# A nanobody against a SUKH-1 family protein

The nanobody covers an acidic surface of an SMI1/KNR4 family (SUKH-1) protein from Flavobacteriaceae, where glutamates surround a glycine-rich loop and several hydrophobic side chains.

Target sequence: MIKYEYLKEFEGNSGITSEKLSFLKLPERLPEDYIELLKQFNGGEGEVGEEYLVLHKADELIEINKDIEIAKFDKNIFVIGSNGGGEFVAIDFRNEKPIYILIPFIFEYDAIIELGSNIDELFERIYTVGFFE

Starting nanobody: QVQLVESGGGLVQAGGSLRLSCAASGYTFSIRAYGWFRQAPGKEREGVAAMNLRKDRLLYADSVKGRFTISRDKGKNTVYLQMDSLKPEDTATYYCAAITNPRSRTGFDHWGQGTQVTVSS

In silico complex, binder last:
Amino acid sequence: MIKYEYLKEFEGNSGITSEKLSFLKLPERLPEDYIELLKQFNGGEGEVGEEYLVLHKADELIEINKDIEIAKFDKNIFVIGSNGGGEFVAIDFRNEKPIYILIPFIFEYDAIIELGSNIDELFERIYTVGFFE
Amino acid sequence: QVQLVESGGGLVQAGGSLRLSCAASGYTFSIRAYGWFRQAPGKEREGVAAMNLRKDRLLYADSVKGRFTISRDKGKNTVYLQMDSLKPEDTATYYCAAITNPRSRTGFDHWGQGTQVTVSS
Repeated sequence: MIKYEYLKEFEGNSGITSEKLSFLKLPERLPEDYIELLKQFNGGEGEVGEEYLVLHKADELIEINKDIEIAKFDKNIFVIGSNGGGEFVAIDFRNEKPIYILIPFIFEYDAIIELGSNIDELFERIYTVGFFE
Repeated sequence: QVQLVESGGGLVQAGGSLRLSCAASGYTFSIRAYGWFRQAPGKEREGVAAMNLRKDRLLYADSVKGRFTISRDKGKNTVYLQMDSLKPEDTATYYCAAITNPRSRTGFDHWGQGTQVTVSS
């Protein structure tokens, strides 16, 4: 569970129902903890520590990933949010275990920053040390 | 509303330098990031450099690293692209862009009209 203090300034939307989620045809490889997050709150935005975080609504994800053309760079990276300043928060499926990452809008592998292996680690990292460092 | 106007383009010989400027006006306090993009004829628009104003984080495409520098004059609401060691491959229309709405689907939601840079061999 994400600690309450990490969410104090983060405004989450109402969670998505399992029924609505099933209609969206999201990638089946999305991690279970991210799916559960969407059921608790369906995206949102706000301050997490000293950082700004946007998490997209489930029904926006397919169109956002299409519009930014992430698959032309790497079909195993799936964007779920951003920092509002030109970097995307994404899930990296290139390896057996998915990893949450930050990737700038200028897509390059050596610019990717690993953020955590699950949602709890993602929020703790952003809150305690931020996206960078 | 935010408006972006580029200037400083022109014709230059290979190995030369140019400095592009992007003057921002309107509700500029809403700007979260600036970007420079370029598009050559028959090619897709590509990102060149960016600046995240929250953390002063700078980003460069590999093709321009060490040759191009993005910078900002906070007092004038102006962002610059210093382009050194120019190559014919840098020939393109250069666009300034900004992020003002963090929920924008592609991020950059304001764009200038562009300025032409032509590098002759």

All structures and effects here come from computation, not laboratory measurement. Numbering is sequential along each chain, with no antibody scheme. Each step mutates the parent, meaning the best nanobody so far.

## The helix and the glycine loop

What does R105P do in CDR3? It is predicted to leave binding about the same, so the parent stays. R105 lies against target I64 and forms salt bridges with E63 and D67, whereas proline only grazes I64, I68 and F88. Those bridges apparently add little, perhaps because water competes for the charges.

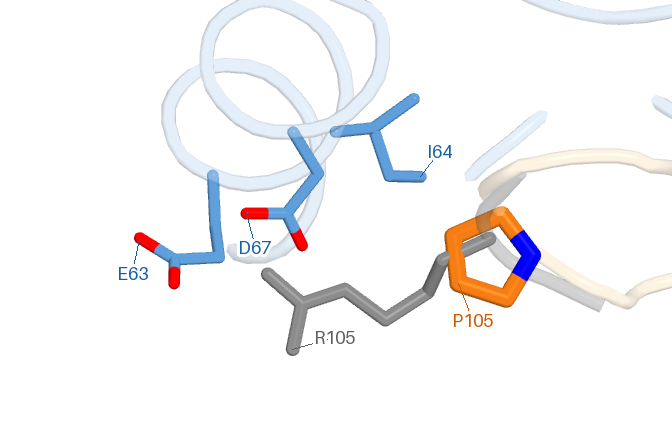
R105P near target E63, I64 and D67, with the old side chain gray, the new one orange and target residues blue. Each close-up shows one of several predicted models, with close polar atoms joined by dashes; only those that persist from model to model count as bonds in the text.

How does N52G in CDR2 fare? It is expected to hurt and is dropped. N52 rests on target G85 and hydrogen-bonds to E87. Glycine loses that bond and scarcely reaches G85, suggesting that a side chain is useful here.

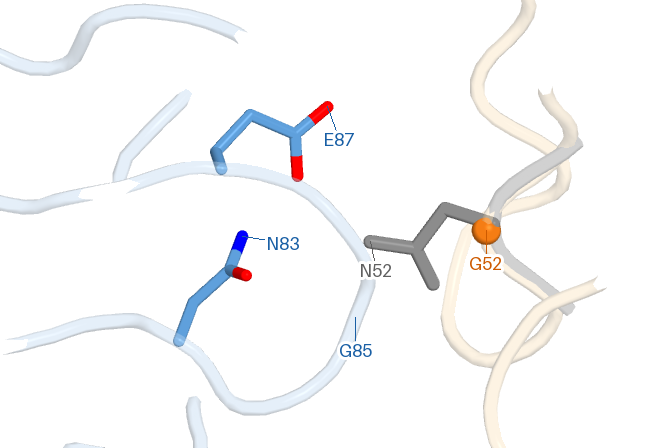
N52G near target N83, G85 and E87.

What follows from G107L in CDR3? This design is predicted to bind better and becomes the parent. Glycine has no steady contact, but leucine reaches target F88 and F105, probably burying their nonpolar rings. Binder L59 also gains contact with target F105 and I106, while K55 leaves F132.

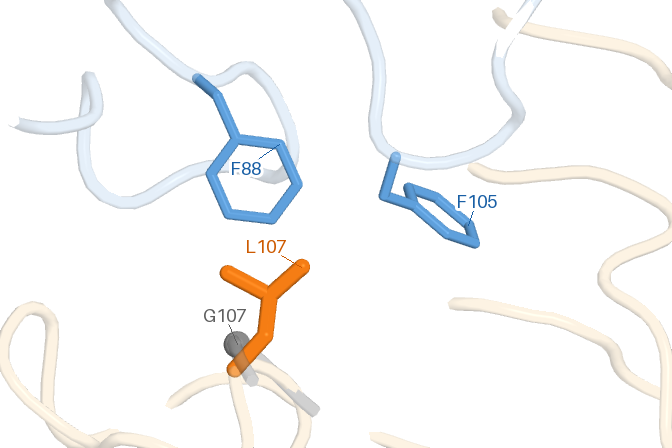
G107L near target F88 and F105.

What about N52D? It is expected to help and is carried forward. Aspartate stays on target G85 but trades the hydrogen bond to E87 for a nearby like charge, which cannot explain a gain. CDR3 may sit more favorably: binder I99 meets target G84, T106 meets D67, and the P102 backbone hydrogen-bonds to S82, although L107 loses F105.

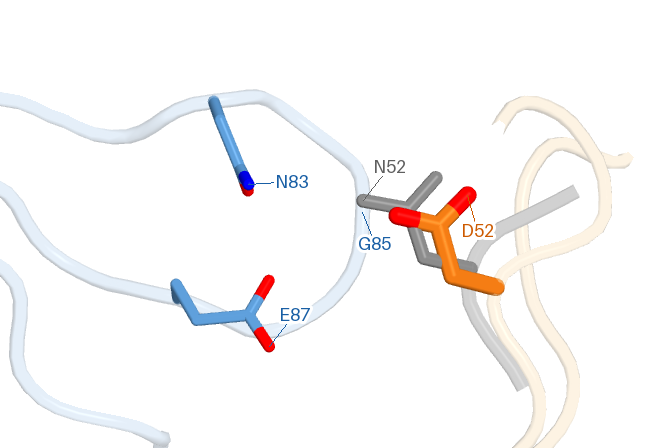
N52D near target N83, G85 and E87.

## The strands and the neighboring glycines

How do R32W/A33L/R105P act together? The design is predicted to bind far worse and is discarded. In CDR1, W32 lies against target Y52 and G84, which arginine only brushes, and L33 replaces alanine on G85. P105 retains I64, but binder L59 loses target P104 and F105. Leucine may crowd the glycine loop, though it is not tested alone.

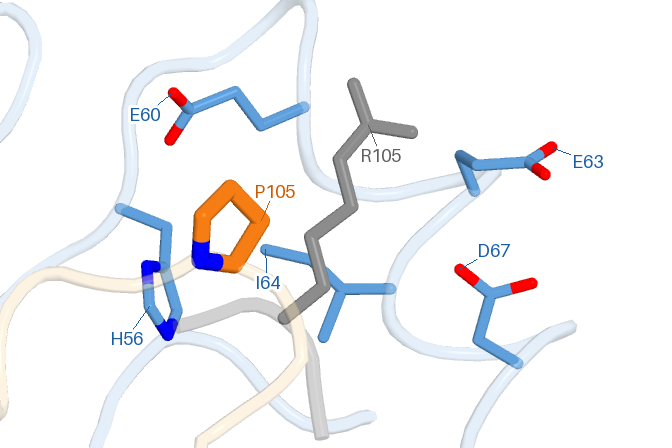
R105P near target H56, E60, E63, I64 and D67.

What happens with I99R/R103L/L107I in CDR3? They are expected to hurt greatly, and the parent stands. R99 adds hydrogen bonds to target S82 and the G85 backbone. L103 touches E45 and V54 but gives up arginine's salt bridge to E45, and I107 adds F105 to its contacts with G86 and F88. Burying a charge at 99 could cost more than the new bonds repay, but no single mutation can be blamed.

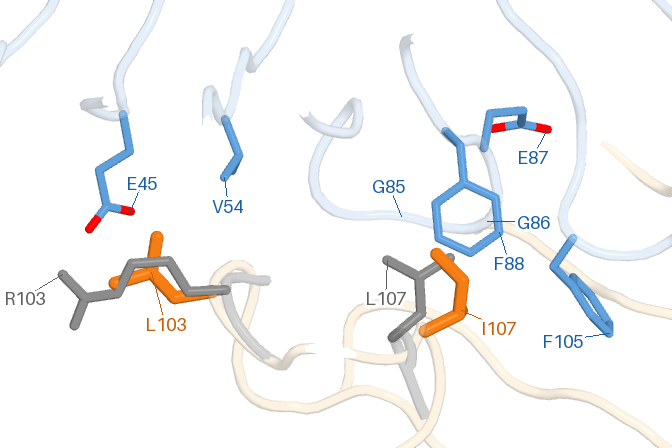
L107I and R103L near target E45, V54, G85, G86, E87, F88 and F105.

And R32W/I99L/R103S? This combination is predicted to bind worse and is set aside. W32 again meets target Y52 and G84, L99 keeps G84 but loses G85, and S103 hydrogen-bonds to E45 in place of the salt bridge. Binder P102 also loses target V54.

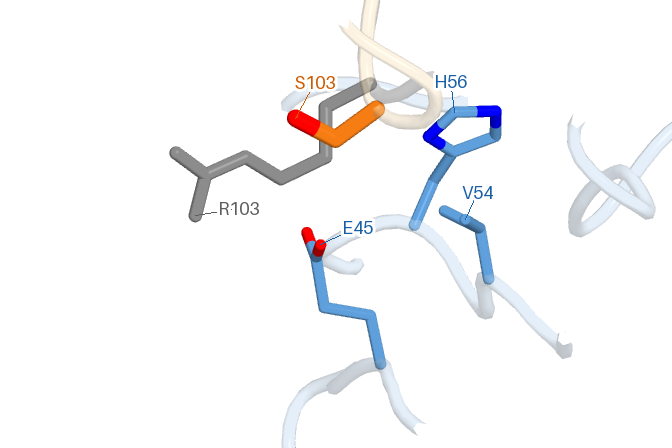
R103S near target E45, V54 and H56.

What does R103S do alone? Predicted binding is essentially unchanged, and the parent stays. Serine's hydrogen bond to target E45 replaces the salt bridge, and binder T106 loses target D67 and I68. A positive charge at 103 thus seems dispensable, which points to the other two mutations, or the combination, for the previous loss.

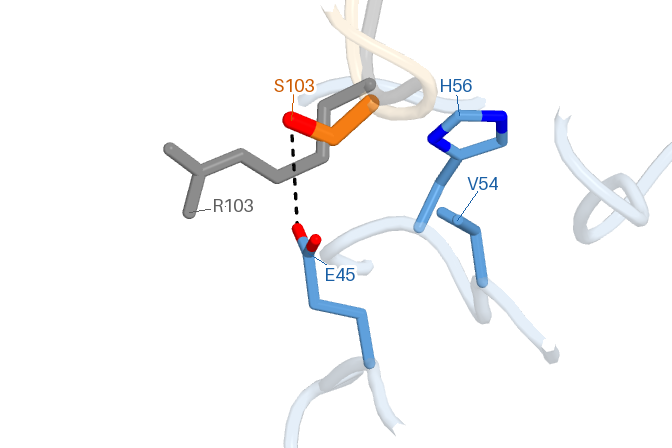
R103S near target E45, V54 and H56.

How does R32K affect CDR1? It is expected to hurt and is not kept. Arginine skims target Y52 and G84, lysine only G84, and binder P102 loses target V54. Charge alone seems insufficient. A flat group may suit the tyrosine better, though such faint contacts are thin evidence.

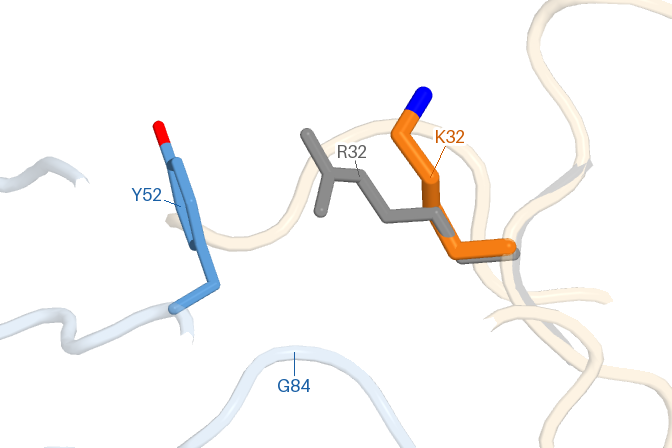
R32K near target Y52 and G84.

## CDR2 beside E87 and F132

What comes of D52T? It is predicted to bind far worse, so D52 remains. Threonine still touches target G85 and removes the like charge beside E87, which now forms a salt bridge with binder R57. Yet the I99, P102 and T106 contacts that arrived with aspartate all vanish, supporting the idea that D52 helps position CDR3.

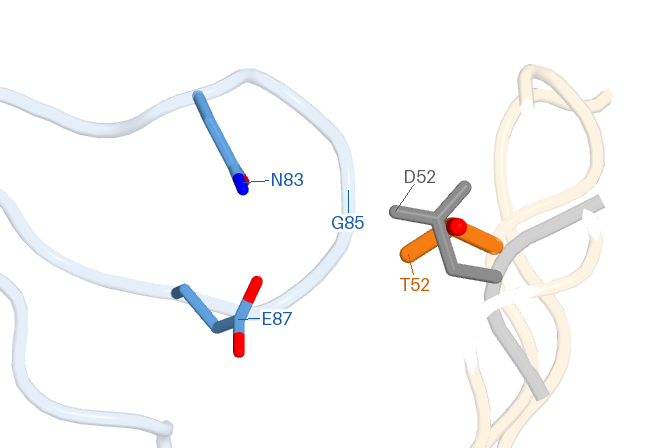
D52T near target N83, G85 and E87.

How does R57Y compare? It is expected to hurt and is dropped. Both side chains lie against target F132, but with tyrosine, binder L59 loses target F105, I99 loses G84 and P102 loses V54. These losses may outweigh a new salt bridge between binder K65 and target D110.

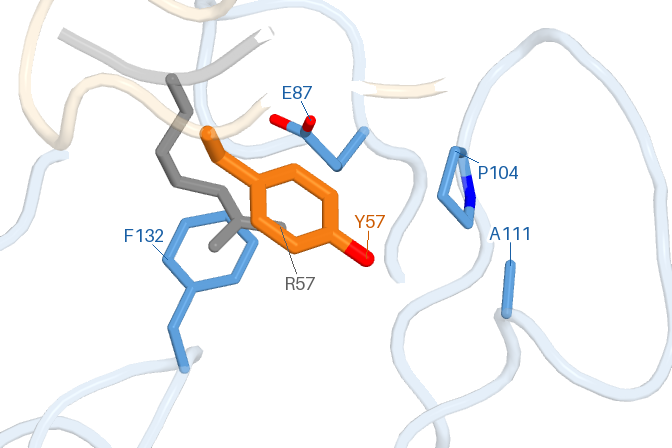
R57Y near target E87, P104, A111 and F132.

## CDR1 and CDR3 from strands to helix

What is the effect of A33M/R105P/T106P? The design is predicted to bind far worse and is discarded. In the parent, these positions touch target G85, I64, and D67 with I68, respectively. The mutant cannot be placed reliably, so its contacts are unknown. Crowding at 33 or stiffening by adjacent prolines are only possible causes.

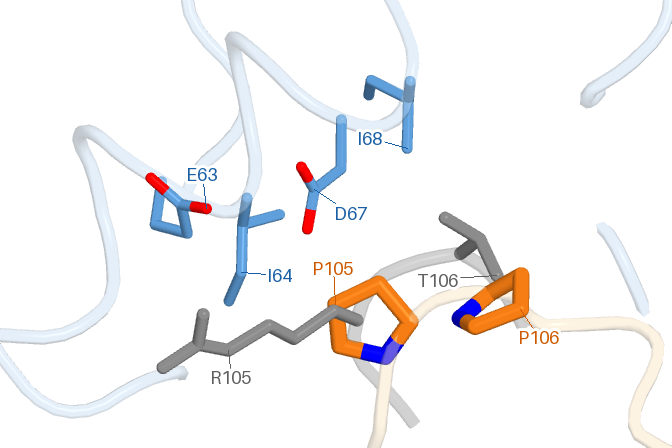
R105P and T106P near target E63, I64, D67 and I68.

What about R103A/R105P/T106K? They are expected to make little difference, and the parent stays. A103 loses the salt bridge and only grazes target E45, V54 and H56. P105 holds I64, and K106 keeps D67 but loses I68. Neither CDR3 arginine appears essential.

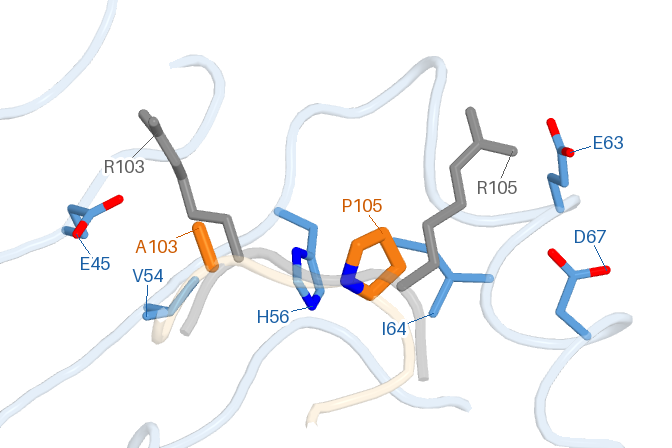
R105P and R103A near target E45, V54, H56, E63, I64 and D67.

How do R32Y/D52L/P102V fare? They are expected to hurt badly and are not kept. Y32 brushes target G84 and G85 without reaching Y52, and L52 shifts from G85 to G86 and E87. V102 keeps Y52 and gains G84, but lacks proline's V54 contact and backbone bond to S82. Losing D52 is a plausible contributor, given D52T, but the effects are not separated.

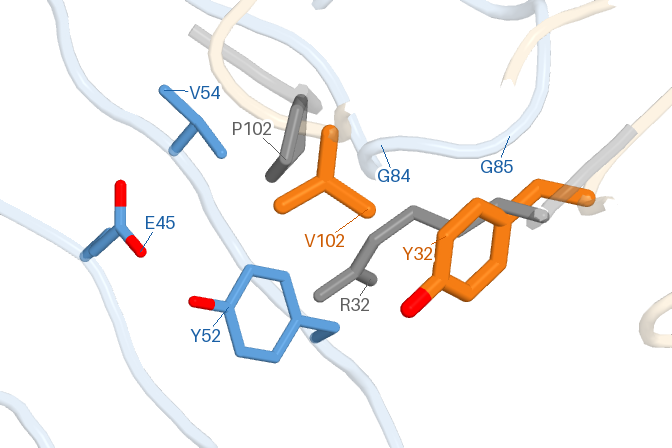
P102V and R32Y near target E45, Y52, V54, G84 and G85.

What results from R32W/R103A/R105P? This design is predicted to bind better and becomes the parent. W32 lies on target Y52 and G84, A103 exchanges the E45 salt bridge for contact with V54, and P105 keeps I64, while binder I99 leaves the glycine loop. Tryptophan's broad ring may supply the gain, since R103A/R105P with T106K is neutral. However, W32 is never tested alone and also appears in two poorer designs. One differs only in having L33 and R103, adding to the suspicion of bulk at 33.

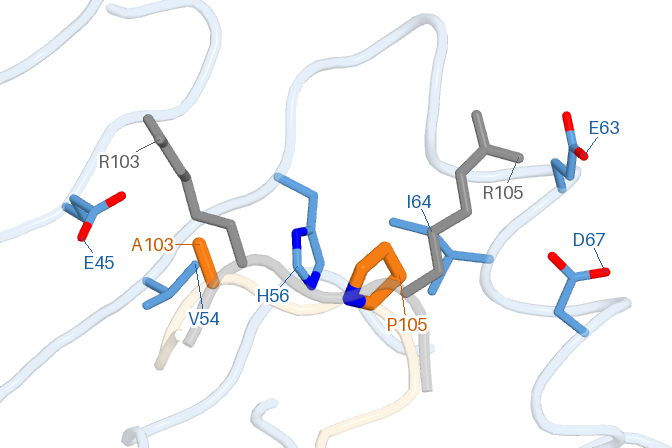
R105P and R103A near target E45, V54, H56, E63, I64 and D67.

## What this surface asks of a binder

The best design carries R32W/N52D/R103A/R105P/G107L. It is predicted to bind far better than the start, with a confidently modelled interface.

Final nanobody: QVQLVESGGGLVQAGGSLRLSCAASGYTFSIWAYGWFRQAPGKEREGVAAMDLRKDRLLYADSVKGRFTISRDKGKNTVYLQMDSLKPEDTATYYCAAITNPASPTLFDHWGQGTQVTVSS

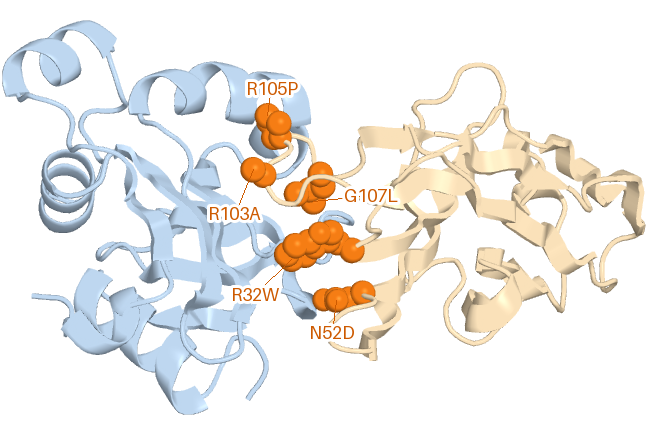
The final complex, with the target pale blue, the binder pale orange and side chains that differ from the start as orange spheres.

The predictions favor hydrophobic cover for target F88 and F105. Binder L107 touches both, and F37, A50, L59 and F108 gather around F105. At the glycine loop they favor aspartate at binder position 52, despite nearby target E87, and probably a small residue at 33. Target Y52 is met by binder W32 and P102, the latter also bonding to S82 through its backbone, though neither is assessed alone.

Binder R54 and K55 retain salt bridges to target E47 and E51, but their worth is untested. Positions 103 and 105 appear to need no charge, with alanine and proline sufficing against target V54 and I64.

The predictions argue against glycine or threonine at binder position 52, lysine at 32 and tyrosine at 57, and more tentatively against bulk at 33 or arginine at 99. Even on this acidic surface, they favor close fit over simply pairing charges.